Mutations in a minibinder against a Bradyrhizobium DUF6894 family protein

The target was a DUF6894 family protein from Bradyrhizobium: MTRYYFDLIGEVPARDFLGHECSSEMEAREHASFIAHRIGNEHPHFVKPGNQIAVREEGGDAFYQAPIALTSRSGHH

The starting binder was: MKKKKRTEEELEKRIFIFLVALEFFEELKKKGKKDAEEVKKRFLEKYGGRLSEELLEELKILFEILVEEIFKNQ

Predicted starting complex, target first:
């Protein structure tokens, strides 16, 4: 388990101070995409190239960005 | 199973914080800098009861940062 941090970047910066334990980097990327889709579906007007969820380890640089996105492949609308 | 359930709850709280931040940003843009303290108080009253003390403190810090970011060129 490694702690990953999910920052909202772009027009509305919001830093994650607490982080979340993930079993792998792949799980952290899945979480970032989940967050990005939830935000995009709730606020479609924030679906823009610069608005993203950035994934990092503590004290590290972001190694993955999930763009805020409107569309989901599952029927969860 | 209980560990996965806790992780999902933590993610939902993170999503909630981000959604509140977006709503706060939009409200500040409508109201302007002079109303920022009123908007902060209203949002903390509306949403703060759903948060642990730790997340509530994070939200307060986030609001301060957003006020500065939105109005930094004024």
């Amino acid at each position: 388990m490694t702690r990953y941090y999910f920052d909202l970047i772009g027009e509305v910066p919001a830093r994650d101070f607490l982080g979340h334990e993930c079993s792998s980097e792949m799980e952290a990327r899945e979480h970032a995409s989940f967050i990005a889709h939830r935000i995009g579906n709730e606020h479609p007007h924030f679906v823009k190239p610069g608005n993203q969820i950035a994934v990092r380890e503590e004290g590290g640089d972001a190694f993955y960005q999930a763009p805020i996105a409107l569309t989901s492949r599952s029927g969860h609308h | 199973m209980k560990k996965k359930k806790r992780t999902e709850e933590e993610l939902e709280k993170r999503i909630f914080i981000f959604l509140v931040a977006l709503e706060f940003f939009e409200e500040l843009k409508k109201k302007g800098k002079k109303d920022a303290e009123e908007v902060k108080k209203r949002f903390l009253e509306k949403y703060g009861g759903r948060l642990s003390e730790e997340l509530l403190e994070e939200l307060k810090i986030l609001f301060e940062i957003l006020v500065e970011e939105i109005f930094k060129n004024q």

All structures and outcomes here were computed, and none was measured by experiment.

In trial 1, R14Q/F18W/L66N was predicted to be highly detrimental to binding. Binder Arg14 had formed a salt bridge with target Asp16, Phe18 had filled a pocket including target Leu8, Ile35, Ile39 and Ile53, and Leu66 had covered target Val12 and Pro13. The mutant could not be placed reliably, so crowding by tryptophan was only a possible cause. The starting design remained the template, which changed only when a trial improved on it.

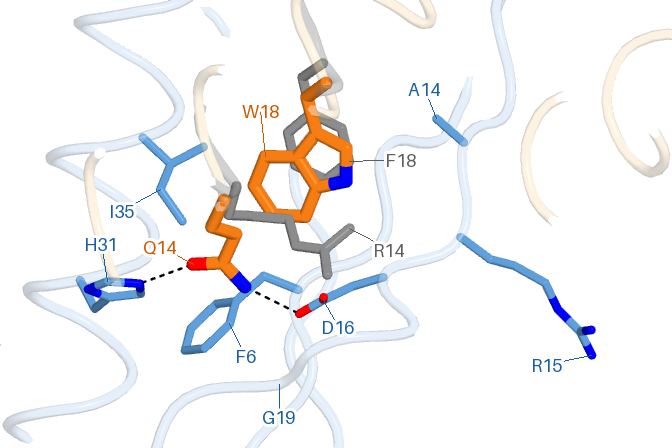
F18W and R14Q, old side chains gray and new ones orange, with target residues including Phe6, Asp16 and Ile35 in blue. Here and below, any dashes link polar atoms that lie close in one sampled model; some don't hold up in repeat predictions, and the text doesn't count them.

Relative to the template, E54Y/E58K seemed to disfavor the modelled complex in trial 2. Binder Tyr54 gave up the glutamate's contact with target Leu18. Lys58 removed a negative charge near target Asp16, but packing was lost elsewhere on target Phe17, Phe46 and His31, which may have outweighed that relief.

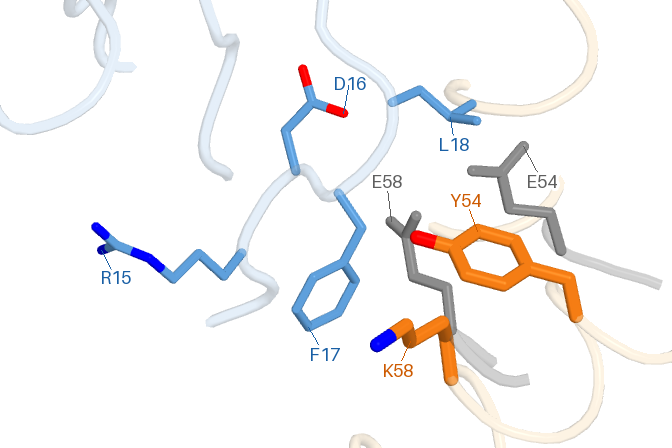
E58K and E54Y beside target Asp16, Phe17 and Leu18.

With L19F/L22Y/L62R, in trial 3, the binder was predicted to grip far worse. The three leucines had rested against nonpolar target residues, including Ile39, Val12 and Ala14 respectively. Their larger replacements may not have fitted, but no dependable model of the complex emerged to show this.

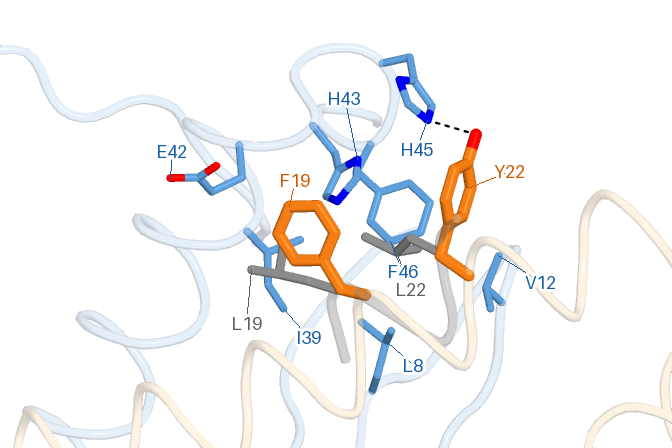
L22Y and L19F near target Val12, Ile39 and Phe46.

For predicted binding, F18Y/L19R/E58W was detrimental in trial 4. Binder Tyr18 hydrogen-bonded to the backbone of target Phe6 and Ala14, Arg19 paired with target Glu42, and Trp58 lay along target Arg15 to Leu18. However, Arg19 gave up packing on target Ile39 and approached the positive target Arg38, while binder Glu54 and Leu55 left target Leu18. These costs possibly exceeded the gains.

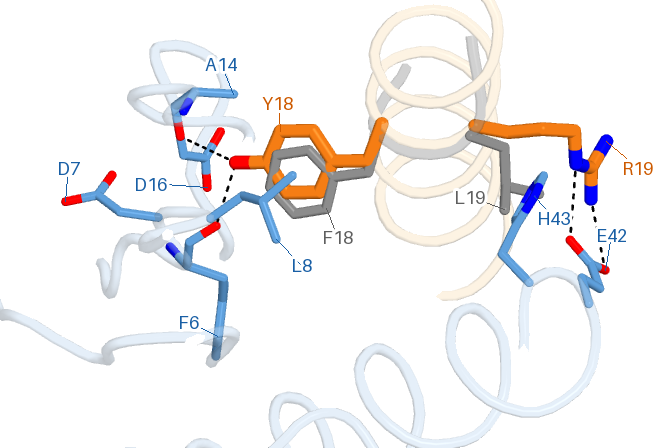
F18Y and L19R with target Phe6, Ala14 and Glu42.

In trial 5, E10I/E54P/L55V appeared to leave computed complex formation unaffected. Binder Ile10 settled against target His20, while Pro54 and Val55 both lost touch with target Leu18. Either these changes offset each other or the contacts mattered little.

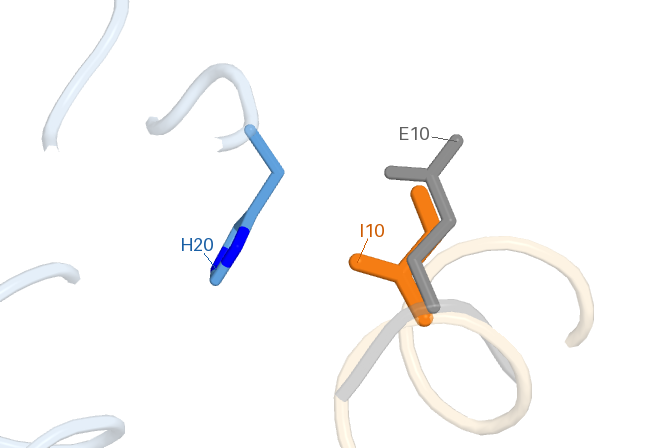
E10I next to target His20.

With F25Y/E58M, the binder was expected to hold the target less well in trial 6. Binder Tyr25 kept the phenylalanine's partners, target Glu11, Val12 and Phe46. Met58 shed the charge near target Asp16 and lay against that residue, Phe17 and Leu18. The contacts did not explain the decline.

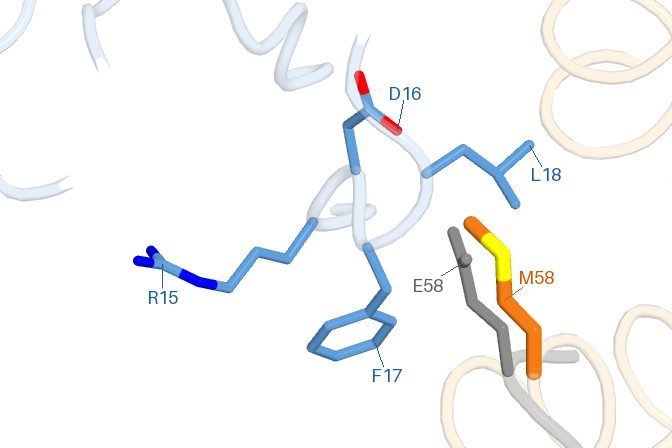
E58M alongside target Asp16, Phe17 and Leu18.

As far as predicted binding went, E12Q/E69H was neutral in trial 7. Binder Gln12 replaced the salt bridge to target Arg38 with a hydrogen bond, and His69 reached target Pro13 and the backbone of target Glu11. The new contacts may have compensated for the lost charge pair.

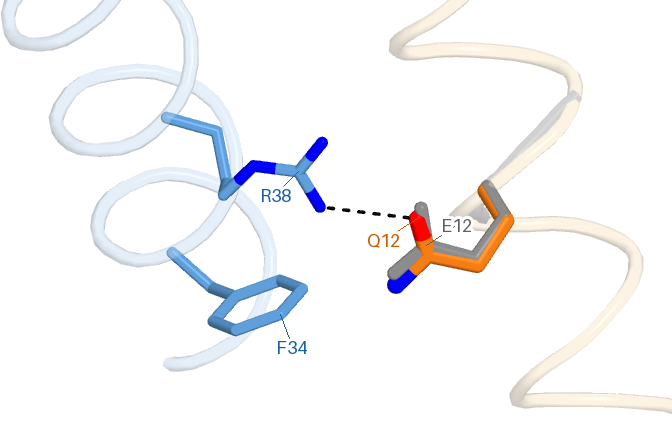
E12Q near target Phe34 and Arg38.

Compared with the template, R14K/I15V seemed to disfavor association in the trial 8 prediction. Binder Lys14 bonded to the backbone of target Gly19 instead of pairing with target Asp16, and the shorter Val15 no longer reached target Phe34. Either loss could have been responsible.

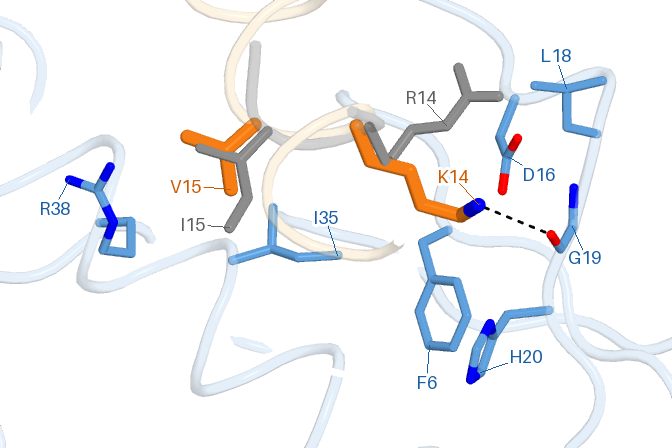
R14K and I15V with target Asp16, Gly19 and Ile35.

R14K/L19D gave a weaker predicted grip in trial 9. Binder Lys14 again lacked the salt bridge to target Asp16. Asp19 hydrogen-bonded to target His43 but abandoned target Ile39 and Glu42, a nonpolar and an acidic neighbor that probably suited a carboxylate poorly.

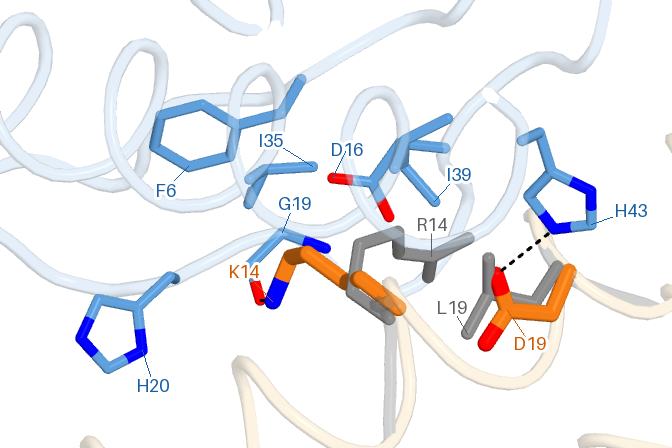
R14K and L19D with target Asp16, Ile39 and His43.

In trial 10, L55Q/L62N was predicted to be beneficial for binding. Binder Gln55 kept the contact with target Leu18, while Asn62 stayed against target Ala14 and added a hydrogen bond to the backbone of target Arg15. An amide can satisfy a loop's backbone as leucine cannot, a plausible reason for the gain, although neither mutation was tested alone. Both entered the template.

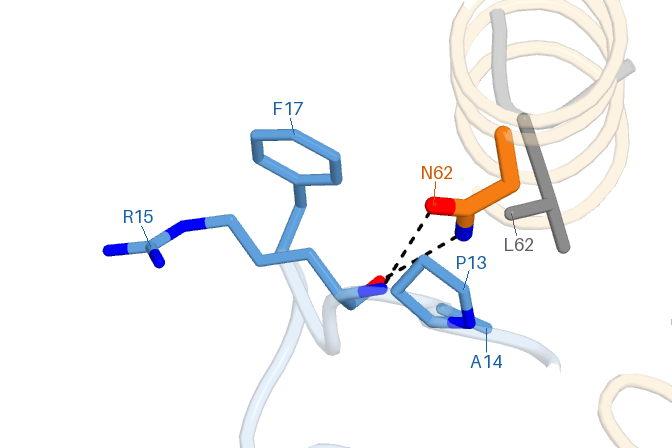
L62N beside target Ala14 and Arg15.

Relative to the new template, E12D/F25K seemed to leave the modelled association unchanged in trial 11. Binder Asp12 preserved the salt bridge with target Arg38, and Lys25 touched target Val12 as phenylalanine had, suggesting that this contact needed no aromatic ring.

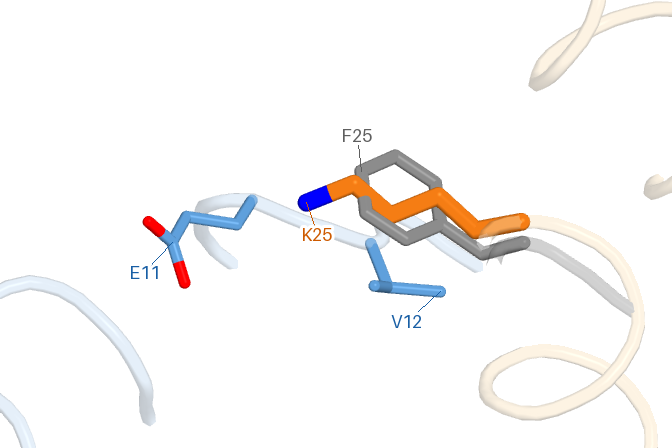
F25K near target Glu11 and Val12.

With A21S/L22I/F25K, in trial 12, the predicted grip was about the same. Binder Ser21, like alanine, only grazed the target, and Lys25 stayed on target Val12. Ile22 retained target Leu8, Val12, His43 and Phe46, as might be expected of an equally sized aliphatic side chain.

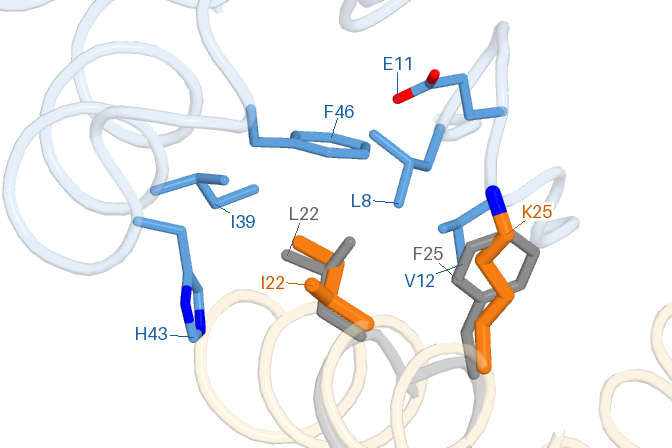
L22I and F25K with target Leu8, Val12 and Phe46.

For computed binding, F18H/L22I/F25V was beneficial in trial 13. Binder His18 packed less extensively than phenylalanine, keeping target Leu8, Ala14 and Ile39, but hydrogen-bonded to the backbone of target Phe6. Ile22 and Val25 kept their predecessors' partners. A compact polar ring may have suited a pocket with an available backbone group, though its effect was not isolated. All three mutations were carried forward.

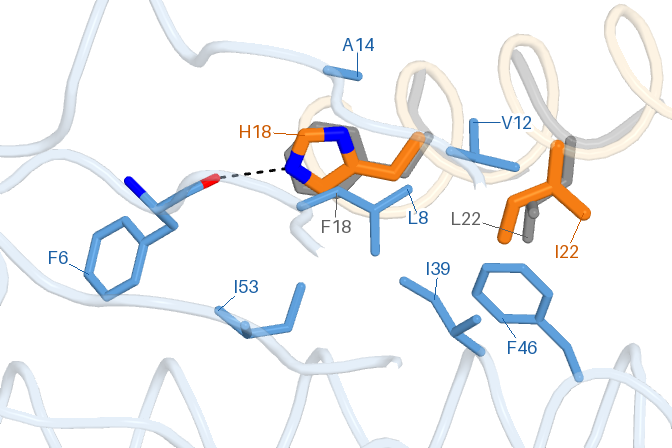
F18H and L22I among target Phe6, Leu8, Ile39 and Phe46.

Against this template, E12L/V25M/E58K was predicted to strongly disfavor complex formation in trial 14. Binder Leu12 lost the salt bridge to target Arg38, and Lys58 lost the glutamate's hydrogen bond to the backbone of target Phe17, while Met25 still met target Val12. Binder Arg14 also parted from target Asp16. Losing these polar links together probably explained the large drop.

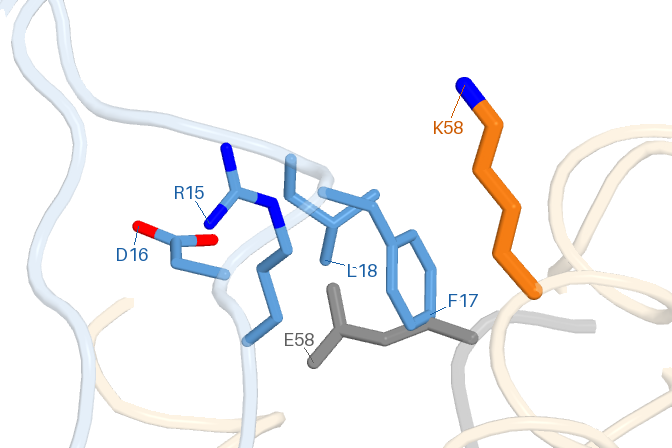
E58K next to target Asp16 and Phe17.

With R14K/L19K, the modelled binder gripped worse in trial 15. Binder Lys14 kept the salt bridge to target Asp16 this time, and Lys19 formed one with target Glu42 but left target Ile39. The added charge pair may have been a poor substitute for leucine's packing, or lysine for arginine.

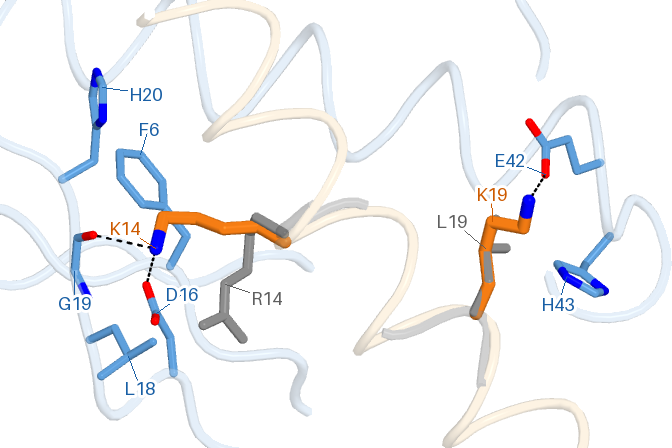
R14K and L19K with target Asp16, Glu42 and His43.

In trial 16, E10D/E23G/L66A was detrimental to predicted binding. Binder Asp10 gained contact with target His20, but Ala66 no longer reached target Val12 and Pro13. Gly23 replaced a residue that had hardly met the target, although glycine can destabilize a helix. Lost packing and added flexibility were both plausible causes.

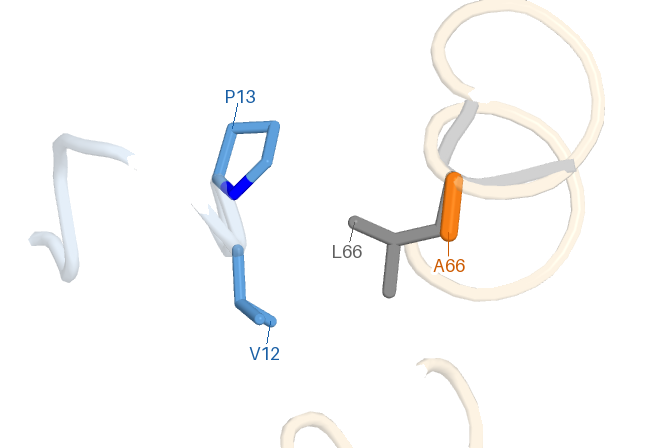
L66A opposite target Val12 and Pro13.

Relative to the template, R14K/E58S seemed to disfavor the computed complex in trial 17. Binder Lys14 touched more of the target yet made no salt bridge with target Asp16. Ser58 stayed against target Phe17 without the backbone hydrogen bond. Broader contact apparently did not make up for these specific polar links.

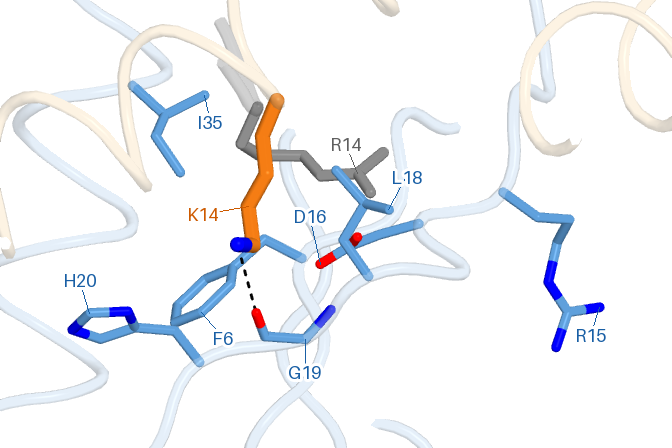
R14K among target Asp16, Gly19 and His20.

With L11F/E12M/I22F, in trial 18, the binder was predicted to hold on less well. Both new rings widened their contacts, but binder Met12 could not pair with target Arg38, and binder His18 lost its packing on target Ala14 and Ile39. Phe22 now touched that same Ile39 and may have crowded the histidine.

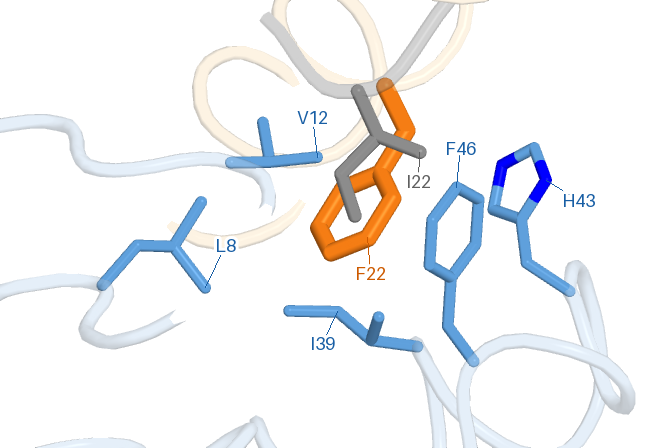
I22F with target Leu8, Ile39 and Phe46.

The best design came from trial 13, carried F18H/L22I/F25V/L55Q/L62N, and was predicted to bind far better than the starting design: MKKKKRTEEELEKRIFIHLVAIEFVEELKKKGKKDAEEVKKRFLEKYGGRLSEEQLEELKINFEILVEEIFKNQ

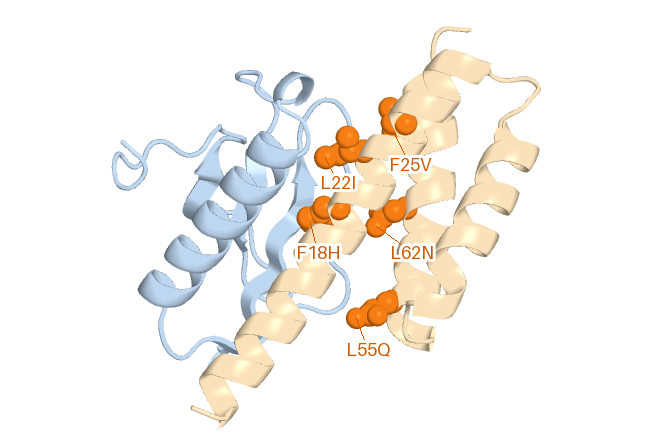
The final complex, with the target pale blue, the binder pale orange and side chains that differ from the start as orange spheres.

The predictions favored nonpolar packing combined with hydrogen bonds to the target's backbone. On the binder's first helix, aliphatic residues at 11, 15, 19 and 22 covered target Phe34, Ile35, Ile39 and Phe46, and on its third helix Leu66 covered target Val12 and Pro13. Binder His18, Glu58 and Asn62 reached the backbone of target Phe6, Phe17 and Arg15 respectively. The preferred designs also kept an acid at binder position 12 facing target Arg38, though glutamine was tolerated, and arginine at 14 facing target Asp16. Binder positions 25 and 55 accepted varied side chains.

The predictions disfavored designs that replaced binder Arg14, Leu19 or Glu58, even though Glu58 sat near a like charge. The same held for an aromatic ring at 22, a nonpolar residue at 12, a larger ring at 18, or a smaller side chain at 15 or 66. Because every mutation came with others, each of these preferences remained an inference.